Student: The target is a DUF6957 domain-containing protein from Pseudomonas: MNLADYISVLSDGEKIDGCELTTPDAVALARLHFPSRAYCLVTDWAILDLAVTTSQRKAITDRELIPALVYASTVIQDSKGRFASGDWVKTTLGVSYIHDCLFLTKNTVYVLMGAGRRLRTDLDTALSLC
The starting design is an 88-residue minibinder: NNAAYFARNGGPPPAHRKKLIEAQLDADAAEDRDFYRDNYGGFSRELHREFKAFRKEYEAASSPEEKARLKKRMARIINRIKRKYASQ

The predicted pose of the binder on its target:
């Protein structure tokens, strides 16, 4: 683990806005776009764009995924009770990122509440967020 | 001890790394979190508790100098946690 890269994930990146709705309205937004999918509202989040090899990129795109995931220090609410309020979450790779606040994975739409960050890192650093 | 290995080596054992990469392609985030909890327990919990505290202080800091001090302190905290678990 490169300690500088690890600290970078916790501190660096471009600040970006996310969802500024109230919790009930954010839930409604997730249900409007993805009525059958689990949702998870998170705060203090960062989108991690992953530097990957050509081989890794092919494996990712072949599965209709993008080389990005979200780390959030705090879950607000998970529709299926998989994560308690206050838990951390590191998502699987995204399918898409839409409306500046809906980070879609295969099984979940993560609603990115409030302001967050976006930064480039590598796969090993992301895996070190254990 | 998986947490001790992670603390000493800065990352998961090779078999866990392979499994975690495969999970990023095919699995649910809840399964990943359960894997970390089952295999890294207190190490993971202490790290993320400190990460959350750091995030709060870092966002509240108003000067580059304070932000730099907070980064250095976080590095020391991570190393302290690694030393605690590296000895089992």
């Amino acid at each position: 683990m490169n300690l500088a890269d690890y600290i970078s994930v916790l501190s660096d990146g471009e600040k970006i806005d996310g969802c500024e709705l109230t919790t009930p309205d954010a839930v409604a937004l997730a249900r409007l776009h993805f009525p059958s999918r689990a949702y998870c509202l998170v705060t203090d989040w960062a989108i991690l764009d992953l530097a990957v090899t050509t081989s890794q990129r092919k494996a990712i795109t072949d599965r209709e995924l993008i080389p990005a995931l979200v780390y959030a220090s705090t879950v607000i609410q998970d529709s299926k009770g998989r994560f308690a309020s206050g838990d951390w979450v590191k998502t699987t790779l995204g399918v898409s990122y839409i409306h500046d606040c809906l980070f879609l994975t295969k099984n979940t739409v993560y609603v990115l509440m409030g302001a967050g960050r976006r930064l480039r890192t590598d796969l090993d650093t992301a895996l070190s967020l254990c | 001890n998986n947490a001790a290995y992670f603390a000493r080596n800065g990352g998961p054992p090779p078999a866990h790394r392979k499994k975690l990469i495969e999970a990023q392609l095919d699995a649910d985030a809840a399964e990943d979190r359960d894997f970390y909890r089952d295999n890294y327990g207190g190490f993971s919990r202490e790290l993320h508790r400190e990460f959350k505290a750091f995030r709060k202080e870092y966002e509240a800091a108003s000067s580059p100098e304070e932000k730099a001090r907070l980064k250095k302190r976080m590095a020391r905290i991570i190393n302290r946690i690694k030393r605690k678990y590296a000895s089992q």
How does it sit?

Tutor: All structures and binding effects here come from computation, not experiment. Binder helix 2 lies against target I60, R63, L123 and L127, and helix 3 covers target F83, W88 and K90. Helix 4 runs from target C130 past Y71 to L10 and S11, while helix 5 meets target L3, Y6 and I7.

Student: What does Q24L+R33W+L47M do to the binder?

Tutor: It is predicted to improve binding and becomes the running best. In helix 4, M47 settles against target Y6 and C130, which leucine only grazed. L24 in helix 2 gives up a hydrogen bond to the target's L93 backbone, and W33 in helix 3 loses the salt bridge to target D87 without finding a steady partner. Better nonpolar packing may outweigh those losses, but methionine's contribution is not isolated.

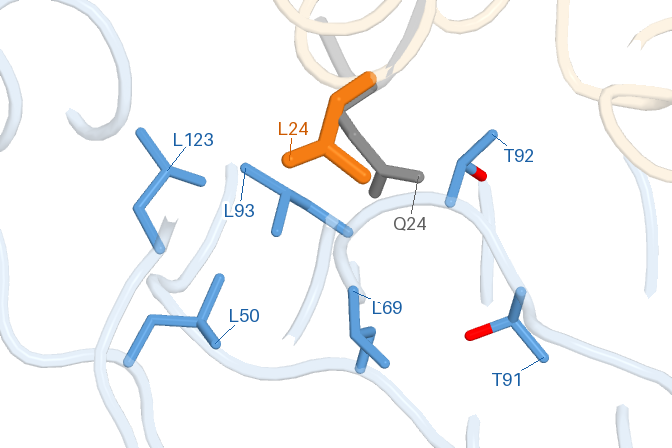
Q24L near target L69, T92 and L93, with the old side chain gray, the new one orange and target residues blue. Throughout, dashed lines are the polar contacts of just the one model drawn; only those that persist from model to model count as bonds in the text.

Student: What if W33R restores the arginine?

Tutor: Predicted binding is about the same, so W33 stays. R33 regains target F83, W88 and the D87 salt bridge to no net benefit, suggesting that the earlier gain came from the other changes.

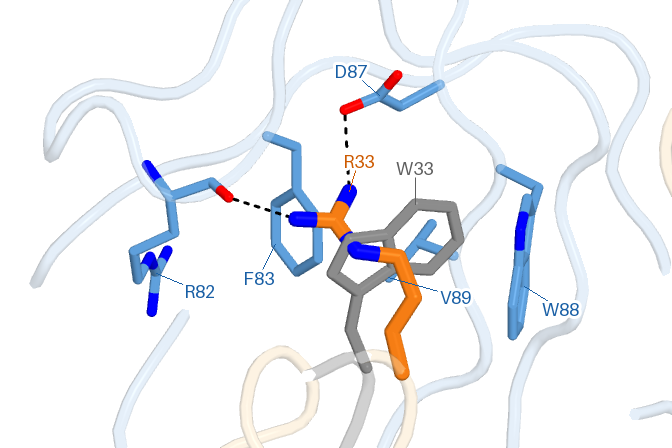
W33R beside target F83, D87 and W88.

Student: How does A23G+L25K+R55K fare?

Tutor: The modelled interface deteriorates. In helix 2, L25 rested on target I60 and R63, whereas lysine leaves I60 and puts a positive charge near R63. In helix 4, K55 loses arginine's salt bridge to target D44, though it makes new hydrogen bonds. G23 may also loosen helix 2, so any of the three could contribute.

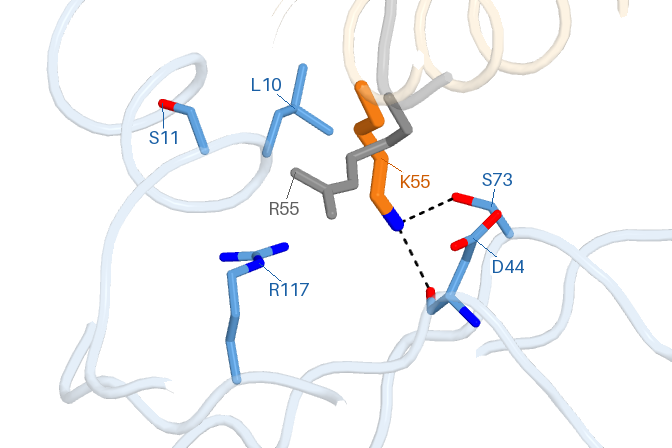
R55K among target L10, D44, S73 and R117.

Student: And A30N+E31D+W33T?

Tutor: The prediction hardly moves, and the mutant is set aside. These helix 3 positions had no steady partners in the running best. Now D31 hydrogen-bonds to target T92 and Y110, T33 meets target F83, W88 and V89, and N30 skims the surface. Extra contacts need not add up to a gain.

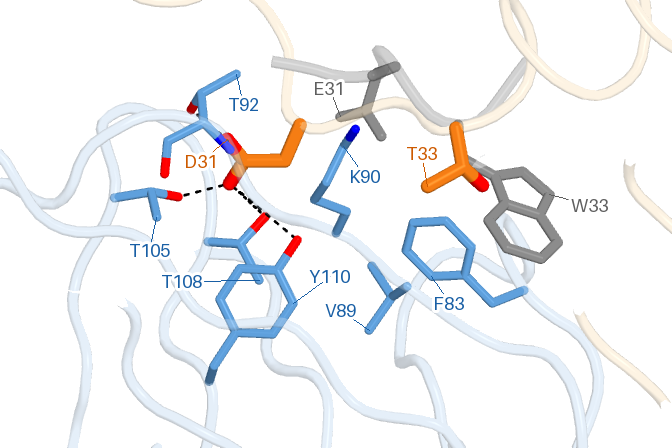
W33T+E31D with target F83, V89, T92 and Y110.

Student: What happens with S44Y?

Tutor: It brings a large predicted loss. The small helix 4 serine sat lightly beside target W88 and C130. Tyrosine presses against both, while binder F6 and F43 lose their hold on C130. The ring probably crowds a spot that its neighbours already fill.

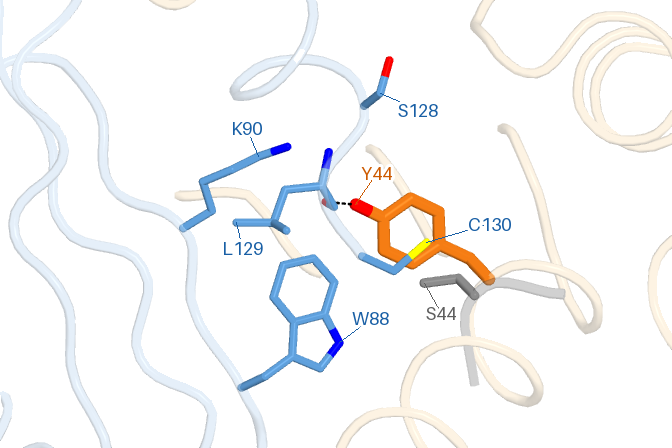
S44Y next to target W88 and C130.

Student: What about Y36F?

Tutor: Modelled binding is essentially unchanged, and Y36 stays. Phenylalanine still leans on target K90 from helix 3, but loses the hydrogen bond to it and the contact with target C130. The hydroxyl appears dispensable.

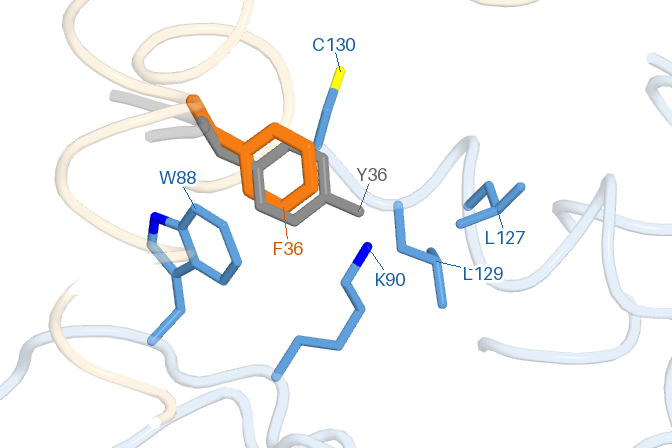
Y36F near target K90 and C130.

Student: And F51N?

Tutor: This mutant is predicted to bind better and becomes the running best. Phenylalanine in helix 4 lay against target Y6 and L10. Asparagine keeps those contacts and adds hydrogen bonds to target Y6 and Y71. A small amide plausibly suits the tyrosines' polar hydroxyls better than a nonpolar ring does.

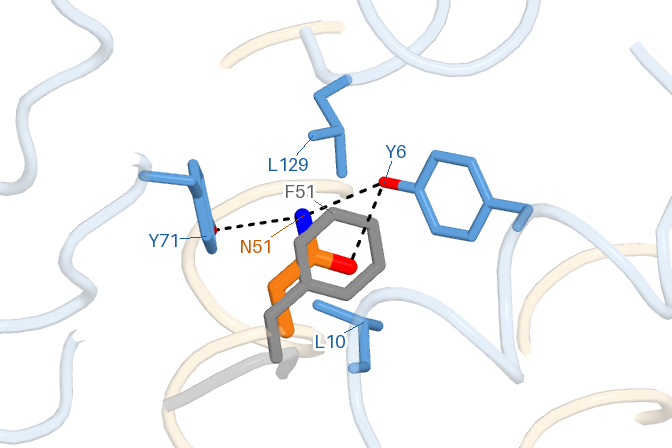
F51N among target Y6, L10 and Y71.

Student: What comes of G10Y+E31R+R55K?

Tutor: It is predicted to impair binding. The loop residue G10 had a backbone hydrogen bond to target M1, which tyrosine replaces with simple contact. In the current running best, E31 hydrogen-bonds to target T105 and Y110, but R31 finds no lasting partner. K55 keeps the target D44 salt bridge this time, yet loses the bond to the target's L10 backbone. These costs cannot be separated.

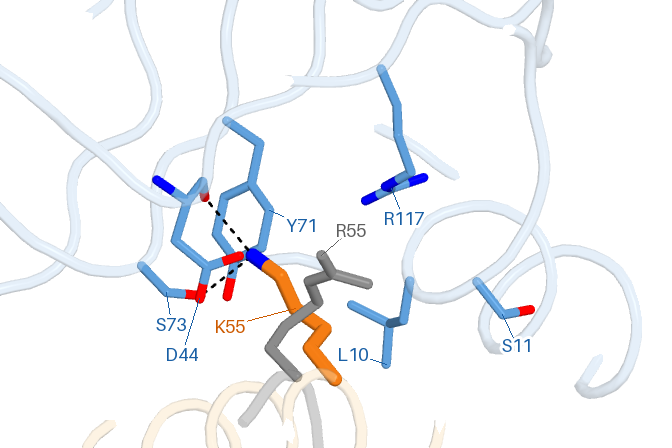
R55K beside target L10, D44 and S73.

Student: How about L24E+E31H+I78W?

Tutor: The modelled interface deteriorates sharply. E24 trades target T92 for L93, bringing charge into fairly nonpolar surroundings, and H31 loses glutamate's hydrogen bonds. In helix 5, I78 fitted against target L3, Y6 and I7, while tryptophan keeps only L3 of these and reaches M1. Both misplaced charge and excess bulk may matter.

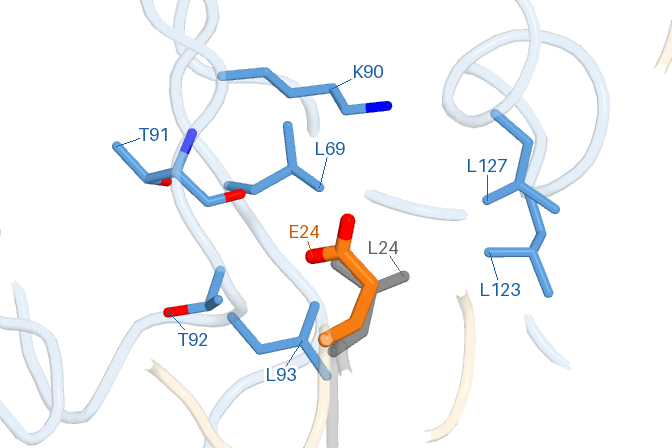
L24E near target L69, T92, L93 and L123.

Student: What does L20K do?

Tutor: By the model, it makes the design less likely to bind. Lysine in helix 2 keeps leucine's contact with target L127 and adds a salt bridge to target D124. However, the binder shifts, and its F6 leaves target S128 and C130. The new charge pair seems to come at the expense of the wider fit.

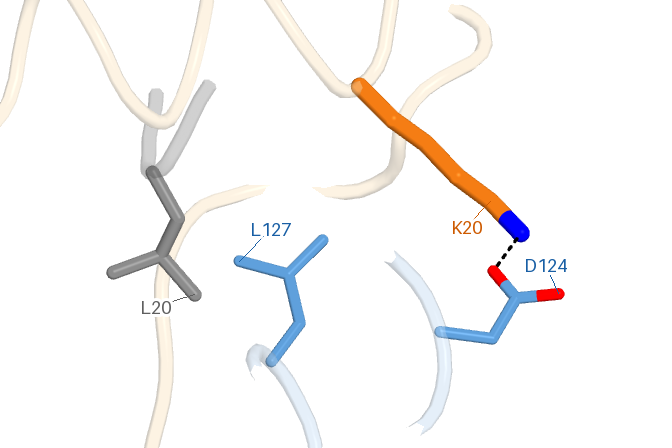
L20K with target D124 and L127, the old binder laid onto the new pose.

Student: And F6S+H48L+A75V?

Tutor: That is a predicted loss. S6 in helix 1 gives up the ring's contacts with target S128 and C130. H48 in helix 4 hydrogen-bonded to target Y71 and nestled against W88 and C130, whereas leucine retains only W88. V75 in helix 5 moves from target L3 to I7. The first two changes look costly, though neither is tested alone.

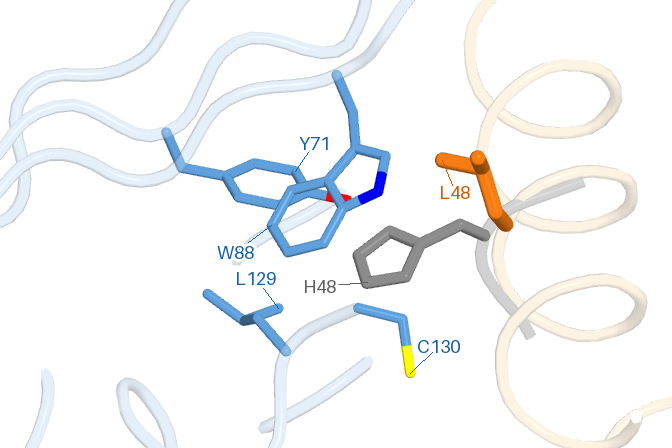
H48L among target Y71, W88 and C130.

Student: Where does P12I+L24D+L25D land?

Tutor: It is predicted to bind worse. I12, in a loop, gains contact with target L127, and D24 forms a salt bridge with target K106. But the leucines' contacts with target T92, I60 and R63 disappear. Short, charged aspartates are probably poor substitutes on this face of helix 2.

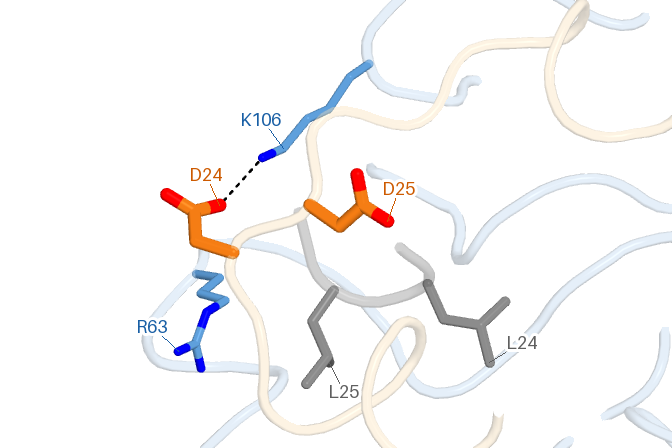
L24D+L25D near target R63 and K106, the old binder laid onto the new pose.

Student: What about N51L?

Tutor: The change is predicted to impair binding. Leucine touches target L10 and Y71 but cannot make asparagine's hydrogen bonds to the tyrosines. Since phenylalanine and the smaller leucine both trail asparagine, polarity seems to matter here beyond size alone.

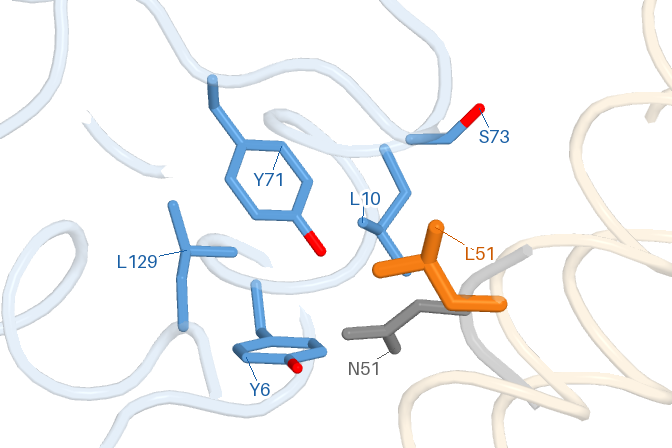
N51L beside target Y6, L10 and Y71.

Student: And R37L+H48M+F54I?

Tutor: This mutant is far less likely to bind, by the model. Position 37 in helix 3 has no steady target partner either way. M48 preserves histidine's packing but lacks its hydrogen bond to target Y71, and I54 in helix 4 loses the ring's contacts with target L10 and S11. Either loss, or both, could explain the drop.

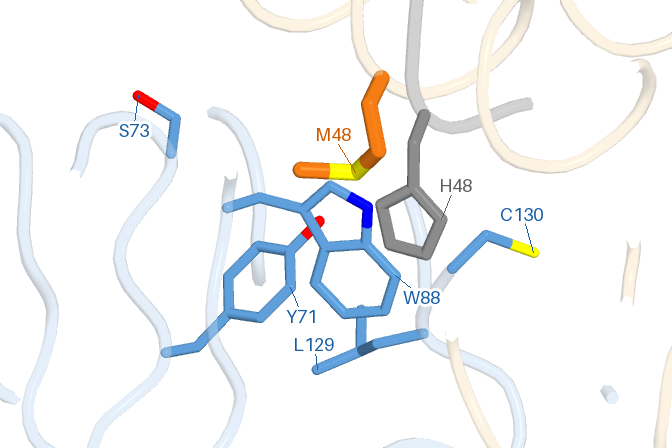
H48M with target Y71, W88 and C130.

Student: How does K52L compare?

Tutor: Predicted binding stays about level, so K52 remains. Lysine in helix 4 lay along target S73 and hydrogen-bonded to the G86 backbone, while leucine only brushes the target. Binder H48 also loses its bond to target Y71 here, a caution against blaming that bond alone for the earlier losses.

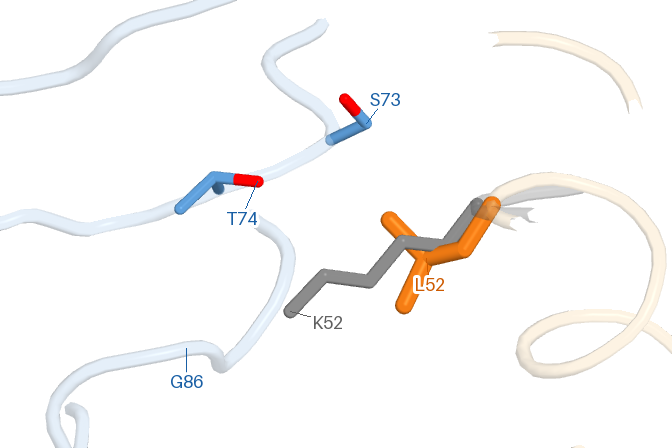
K52L near target S73, T74 and G86.

Student: What happens with L24A?

Tutor: The modelled interface deteriorates. Leucine rested against target T92, whereas alanine scarcely reaches target L65 and L93. No other contacts change, which suggests that this position needs more nonpolar bulk than a methyl group.

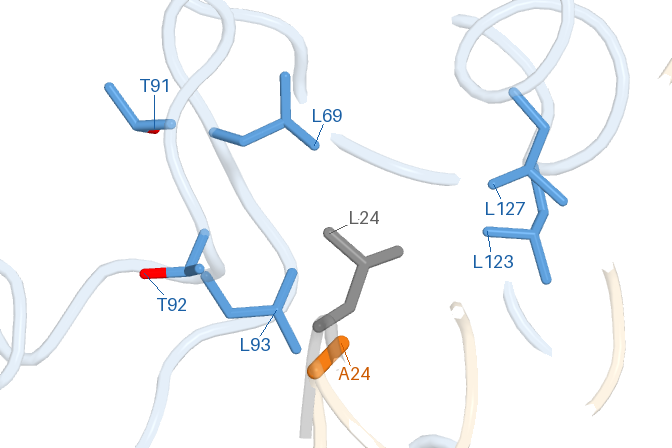
L24A among target L69, T92 and L93.

Student: And A23I?

Tutor: It gives a predicted gain and becomes the running best. Like alanine, isoleucine in helix 2 only grazes target T92, so its own contacts do not explain the result. Binder L24 gains target L69 while binder I21 loses target L127, hinting at a subtle reseating of the helix.

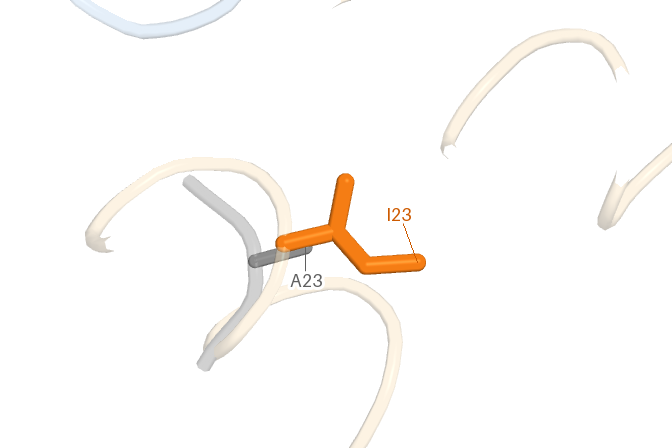
A23I, with no target residue close enough to be drawn.

Student: Which design is best overall?

Tutor: The one carrying A23I+Q24L+R33W+L47M+F51N. It is predicted to bind far better than the start, with a confidently modelled interface. Its sequence is: NNAAYFARNGGPPPAHRKKLIEILLDADAAEDWDFYRDNYGGFSREMHRENKAFRKEYEAASSPEEKARLKKRMARIINRIKRKYASQ

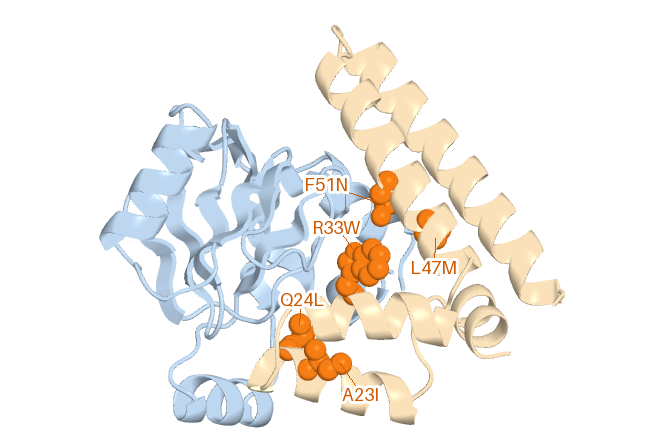
The final complex, with the target pale blue, the binder pale orange and side chains that differ from the start as orange spheres.

Student: What does this target want from a binder?

Tutor: The predictions favor a helix 4 that pairs nonpolar packing with well-placed polar groups. The clearest case is asparagine at 51, bonded to target Y6 and Y71. Position 44 does much better with small serine than with tyrosine. M47, H48, F54 and R55 also look worth keeping against target Y6, L10, D44, W88 and C130, though their evidence comes from combined changes.

On helix 2, the predictions favor sizeable nonpolar side chains: leucine at 20 and 24, isoleucine at 23, and probably leucine at 25. Binder F6 and I78 appear to support the fit, again on combined evidence, while positions 33, 36 and 52 tolerate the alternatives tried. The models argue against crowding target C130, making 51 nonpolar, shrinking 24, or putting charge on the leucine face of helix 2, even when it adds a salt bridge.